Student: The target is a phasin domain-containing protein from bacteria. Its largely helical site mixes methionines, leucines and aromatic rings with polar and charged groups. How can a minibinder cover the greasy parts without stranding the polar ones?

Target: MLQLEMIKQMIEFNRTAFDNTFKAMSMVQDQTEEMLLAYMEKAPWMPSEGKKVLKEWLDKCKKARDEYKKIVNDGFKKMEDIFSKSEKEAKKSAEAKSK

Starting binder: SASRATEGLRALLASFLVQYFLLKIILKRLEEEDEDEDEDEDEEEREERRQMEALIRQLLPRLRSNIAFMSFATGEPPSLEEEDDFVARFVAAA

Tutor: The structures here are computed, and so is every binding outcome drawn from them. The starting binder has no convincing pose and serves as our first working design.

Student: Is L23S/I26V worth synthesizing for tighter binding?

Tutor: Likely yes: predicted binding improves greatly, and this becomes the working design. A defined pose appears, with binder Val26 against target Tyr39 and binder Ser23 grazing target Thr32, Met35 and Leu36. Smaller side chains may let the first helix settle closer, though neither mutation can be credited alone.

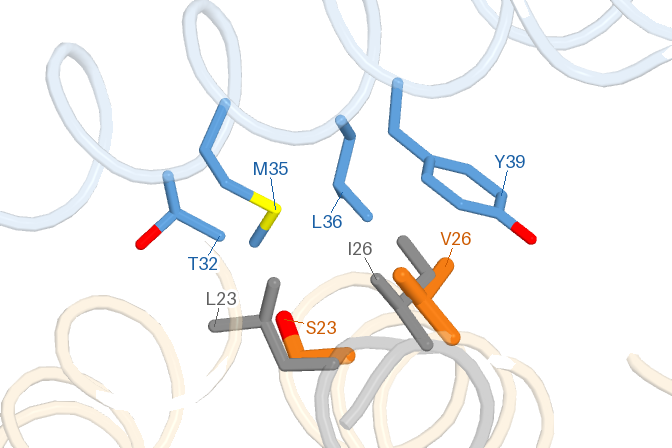
L23S/I26V near target Thr32, Met35, Leu36 and Tyr39, with old side chains gray, new ones orange and target residues blue. The close-ups each come from a single predicted structure, whose polar contacts are dashed; the text goes by what most predictions agree on, which may be fewer bonds.

Student: Is F16K likely to make the binder stickier?

Tutor: No, it is predicted to be far less sticky, so Phe16 stays. That ring rests on target Met25 and Gln29, whereas lysine leaves no reliable pose. A flexible, charged chain is probably a poor cover for methionine.

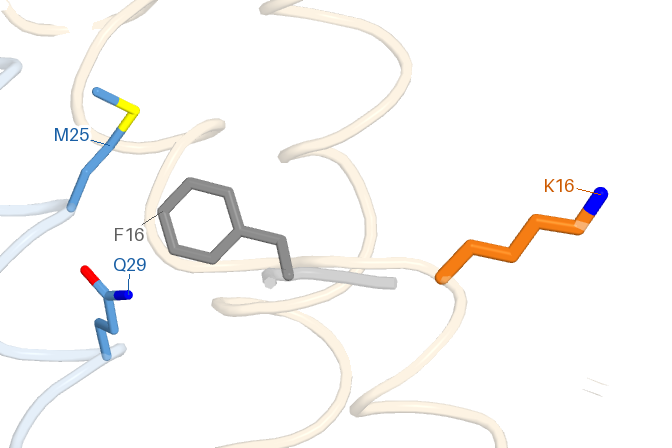
F16K laid onto the earlier pose, beside target Met25 and Gln29.

Student: Does N66I/L80S bind worse than the working design?

Tutor: No, it is predicted to bind better, and both mutations carry forward. Binder Asn66 touched target Met25; isoleucine also reaches Val28, plausibly a better match for these nonpolar neighbours. Binder residue 80 makes no lasting contact either way, but its contribution cannot be separated. Elsewhere, binder Met52 gains target Ala38, while binder Phe69 leaves Thr21 and Met25.

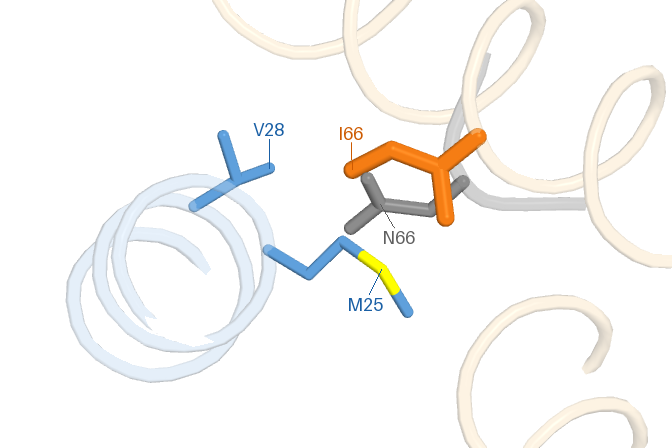
N66I beside target Met25 and Val28.

Student: How does R4F/Q19M affect affinity?

Tutor: Predicted affinity decreases, so we discard it. Binder residue 4 touches target Ile71 either way. Binder Met19 still lies against target Gln29 and Thr32, but cannot make glutamine's hydrogen bond to the Gln29 backbone, and binder Ser15 loses its bond to Gln29 too. Those losses may outweigh binder Phe90's new contacts with target Met40 and Met46.

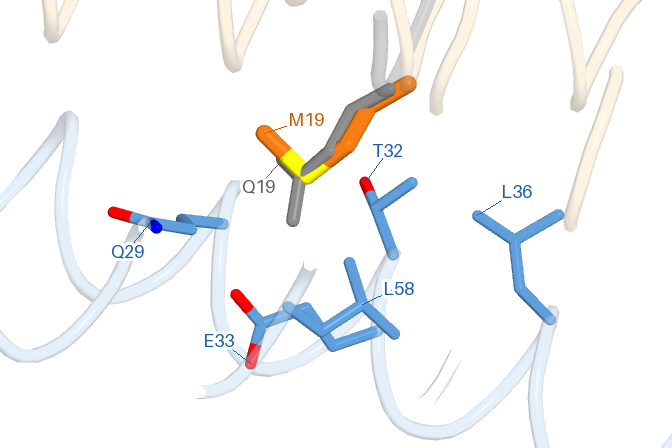
Q19M among target Gln29, Thr32, Glu33, Leu36 and Leu58.

Student: Is R29E/L63Q predicted to be the better binder?

Tutor: No, it is predicted worse, and the working design stands. Binder Arg29 lay against target Trp45; glutamate only brushes Tyr39. Binder residue 63 trades packing on target Val28 for a hydrogen bond to Thr32, which binder Leu59 stops touching. The new bond apparently cannot repay the lost packing.

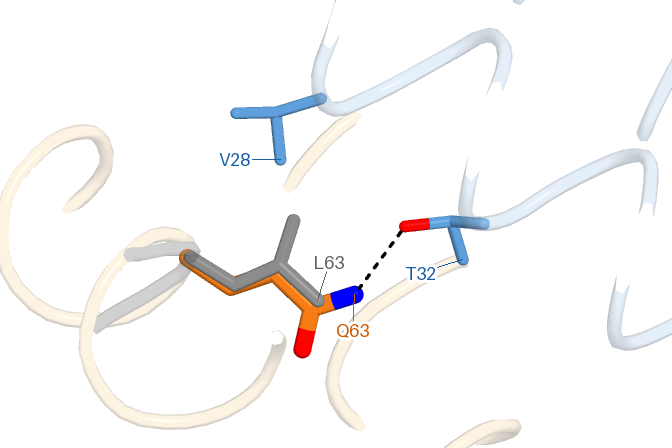
L63Q beside target Val28 and Thr32.

Student: Would S23L/V26I leave binding unaffected?

Tutor: No, predicted binding drops sharply, so Ser23 and Val26 remain. Restoring the original residues erases the defined pose, including the contact with target Tyr39, even with binder Ile66 present. This suggests that at least one of these positions has little room.

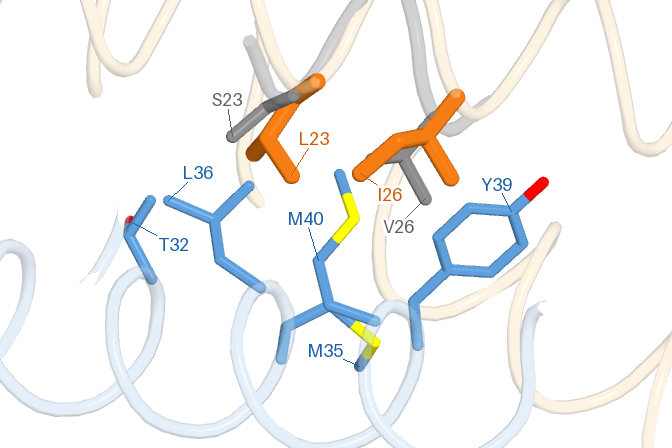
S23L/V26I near target Thr32, Met35, Leu36, Tyr39 and Met40.

Student: Would A94L be worth making for a tighter binder?

Tutor: No, it is predicted to bind worse, and we keep alanine. The binder's last residue had no steady contact; leucine reaches target Trp45 and Met46. Binder Phe86 and Phe90 gain target Val53 and Met46 respectively, and binder Arg89 forms a salt bridge with Glu56. These gains do not explain the decline.

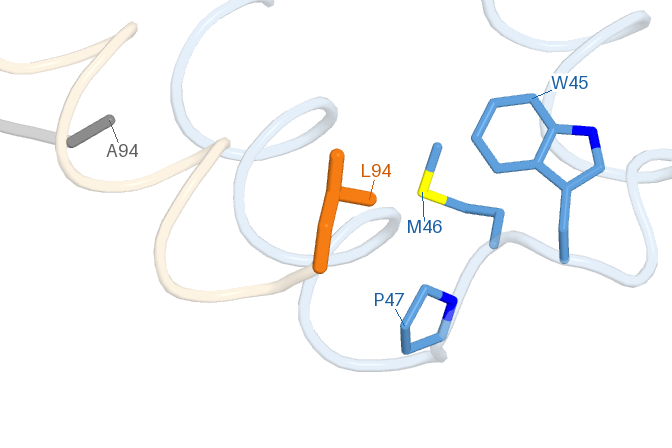
A94L, with the old binder laid onto the new pose, near target Trp45, Met46 and Pro47.

Student: Should L63K/V91M make it stickier?

Tutor: No, it is expected to be much less sticky, and is dropped. Binder Leu63 covered target Val28, Val91 had no steady partner, and the variant has no dependable pose. As with glutamine, a polar group beside Val28 may be unwelcome, but both trials included another mutation.

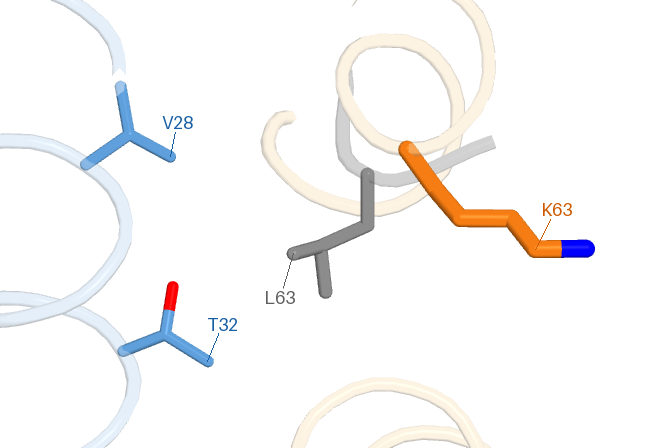
L63K beside target Val28 and Thr32.

Student: Is the binder worse after L12Y?

Tutor: No, it is predicted to bind far better, and Tyr12 joins the working design. Leucine touched target Arg65 and Tyr68; tyrosine keeps both and adds Phe22 and Met25. Its broad ring seems to fill space that leucine left open.

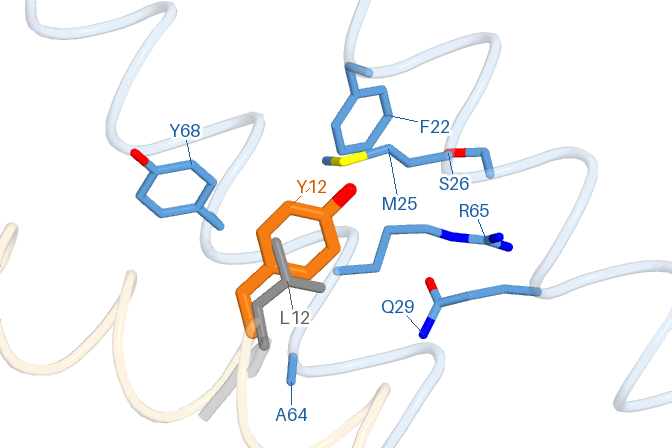
L12Y among target Phe22, Met25, Ser26, Gln29, Ala64, Arg65 and Tyr68.

Student: What does I25W/P78D do to affinity?

Tutor: Predicted affinity falls steeply, so neither is kept. Neither binder position had a steady contact. Trp25 now reaches target Met46 and Asp78 stays unengaged, while binder Leu22 loses target Trp57. The bulky ring may shift the helix, or losing proline may disturb the binder's loop.

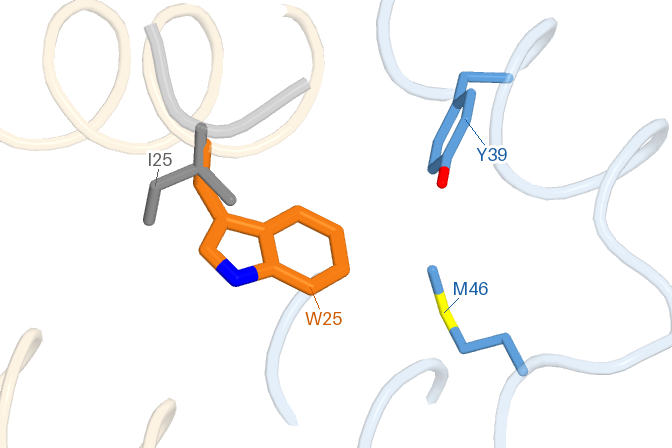
I25W near target Tyr39 and Met46.

Student: Does Y12W/S23I come out ahead in the predictions?

Tutor: No, it is predicted worse, and we set it aside. Binder Trp12 keeps tyrosine's partners and hydrogen-bonds to target Gln29. Binder Ile23 presses on target Thr32 and Met35, where serine barely reached, and binder Gln19 gains Leu58. However, binder Val18 loses target Cys61, and binder Leu22 loses Leu54 and Trp57. Added bulk at either position may lever the helix away.

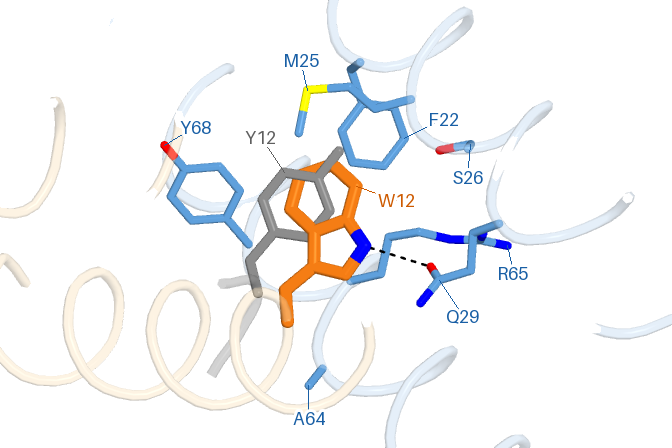
Y12W among target Phe22, Met25, Ser26, Gln29, Ala64, Arg65 and Tyr68.

Student: Is it true that F16R/M52F leaves binding unchanged?

Tutor: No, predicted binding drops heavily, and both are rejected. Binder Phe16 covered target Met25 and Gln29, and binder Met52 fitted against Met35, Ala38 and Tyr39; now no pose is trustworthy. Arginine may repeat lysine's problem, so we cannot judge Phe52 separately.

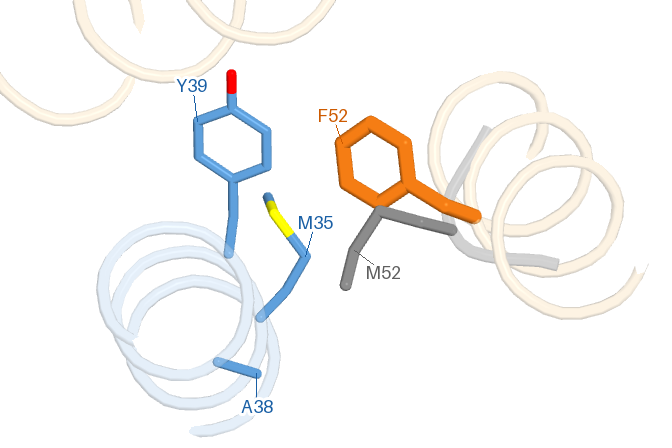
M52F laid onto the earlier pose, near target Met35, Ala38 and Tyr39.

Student: If I want tighter binding, is L22K/L30A worth synthesizing?

Tutor: No, it is predicted to bind far worse, so both leucines stay. Binder Leu22 nestled among target Leu36, Leu54 and Trp57, and binder Leu30 met Tyr39. The variant has no settled pose, plausibly because it puts charge into a greasy patch while trimming another contact.

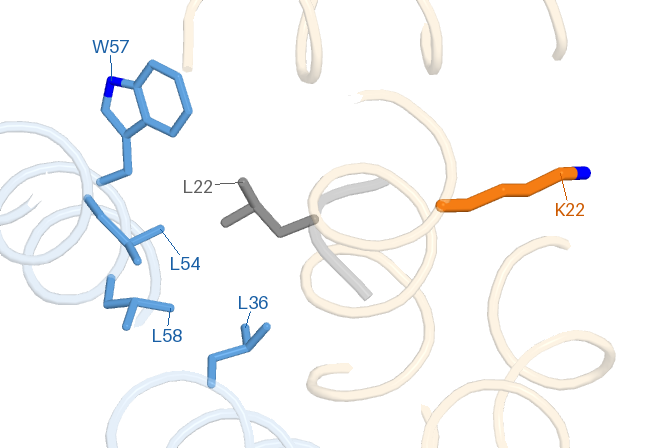
L22K laid onto the earlier pose, among target Leu36, Leu54, Trp57 and Leu58.

Student: Is F16Y likely to add stickiness?

Tutor: No, predicted stickiness falls greatly, and we retain phenylalanine. Tyrosine still touches target Met25 and Gln29 and adds a hydrogen bond to the Met25 backbone, but binder Leu22 loses target Trp57. Accommodating the hydroxyl may displace the helix.

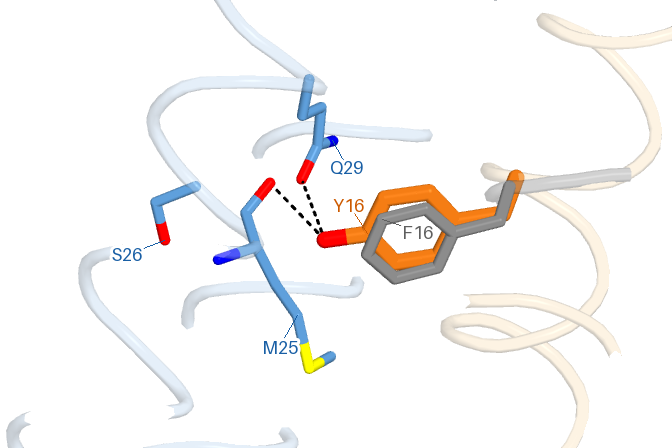
F16Y beside target Met25, Ser26 and Gln29.

Student: Does F16S make a worse binder than the working design?

Tutor: Yes, far worse in the prediction, so it is discarded. Serine hydrogen-bonds to target Gln29 but gives up the ring's packing. Binder Tyr12 gains hydrogen bonds to target Ser26 and Gln29, and binder Ala5 reaches Ile71, yet binder Tyr12, Val18 and Leu22 lose target Tyr68, Cys61 and Trp57 respectively. Position 16 seems to need a wholly nonpolar side chain.

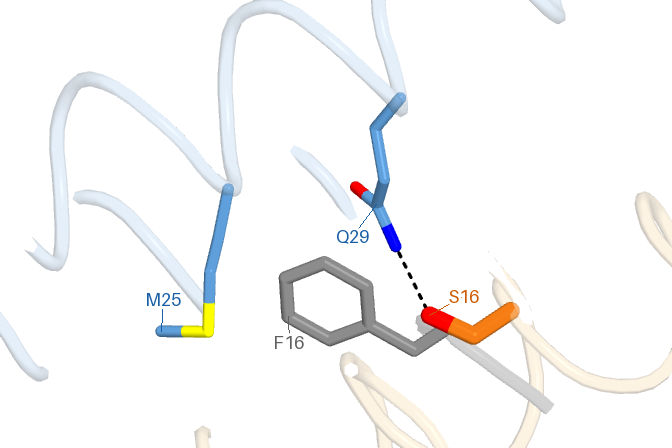
F16S beside target Met25 and Gln29.

Student: How would you evaluate the effect of R29Y/I56F on affinity?

Tutor: There is no discernible predicted effect, so the working design stands. Binder Tyr29 only skims target Tyr39 and Trp45, where arginine rested against Trp45. Binder Phe56 keeps isoleucine's contact with target Met35 and adds Leu36. The changes may offset each other, or both may matter little.

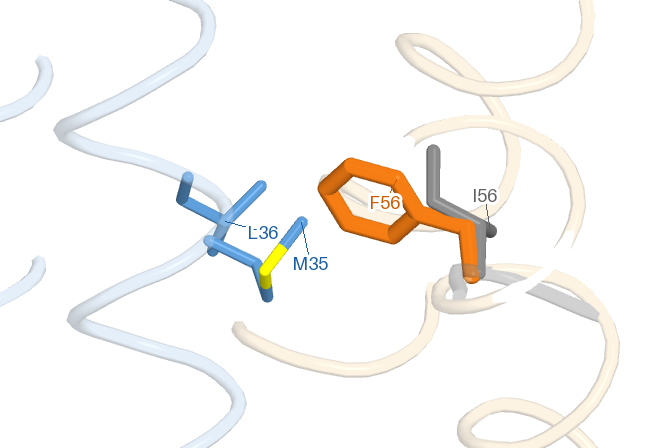
I56F beside target Met35 and Leu36.

Student: Is Y12A predicted to be the better binder?

Tutor: No, it is predicted far worse, so tyrosine stays. Alanine loses target Phe22, Met25, Arg65 and Tyr68. Binder Val18 and Leu22 also lose target Cys61 and Trp57, while binder Ala93 gains Glu49. The ring probably helps seat the whole helix.

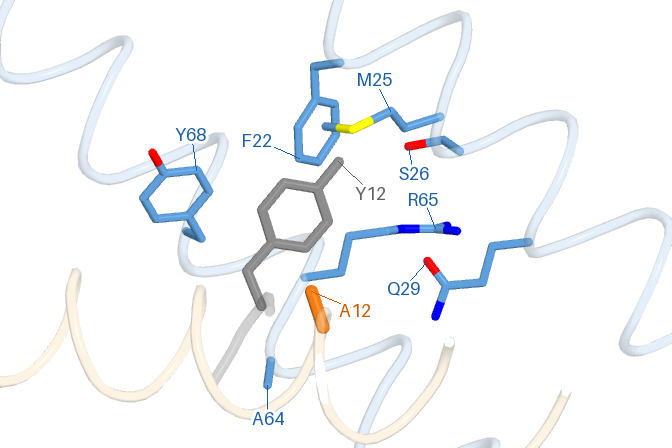
Y12A among target Phe22, Met25, Ser26, Gln29, Ala64, Arg65 and Tyr68.

Student: Which design is best overall?

Tutor: The one carrying L12Y/L23S/I26V/N66I/L80S. It has a confidently modelled interface and is predicted to bind far better than the start.

Final binder: SASRATEGLRAYLASFLVQYFLSKIVLKRLEEEDEDEDEDEDEEEREERRQMEALIRQLLPRLRSIIAFMSFATGEPPSSEEEDDFVARFVAAA

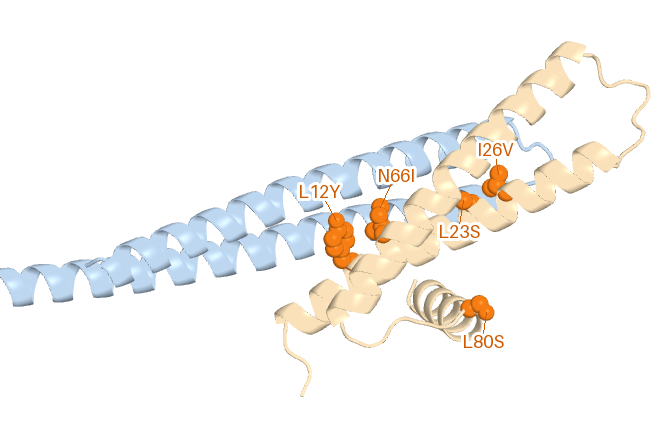
The final complex, with the target pale blue, the binder pale orange and side chains that differ from the start as orange spheres.

Student: What does this target want from a binder?

Tutor: The predictions favor a closely fitted, mostly nonpolar face on two helices. On the binder's first helix, the clearest preferences are tyrosine at 12, spanning target Phe22, Met25, Arg65 and Tyr68, and phenylalanine at 16, over Met25 and Gln29. Paired mutations also suggest keeping leucine at 22 against target Leu36, Leu54 and Trp57, small residues at 23 and 26, and glutamine at 19 to bond with the Gln29 backbone.

On the second helix, they favor nonpolar residues at 52, 56 and 59 along target Met35, and at 63 and 66 by Val28. Modelled salt bridges sit at the edges, from binder Arg4 to target Glu67 and Asp74, despite nearby Lys70, and from binder Glu48 to target Lys42, though their value is not isolated.

The predictions argue against charge or hydroxyls at 16, shrinking 12, and probably polar groups at 22 or 63 and bulk around 23 to 26. New hydrogen bonds and extra peripheral contacts tend not to pay when the central packing slips.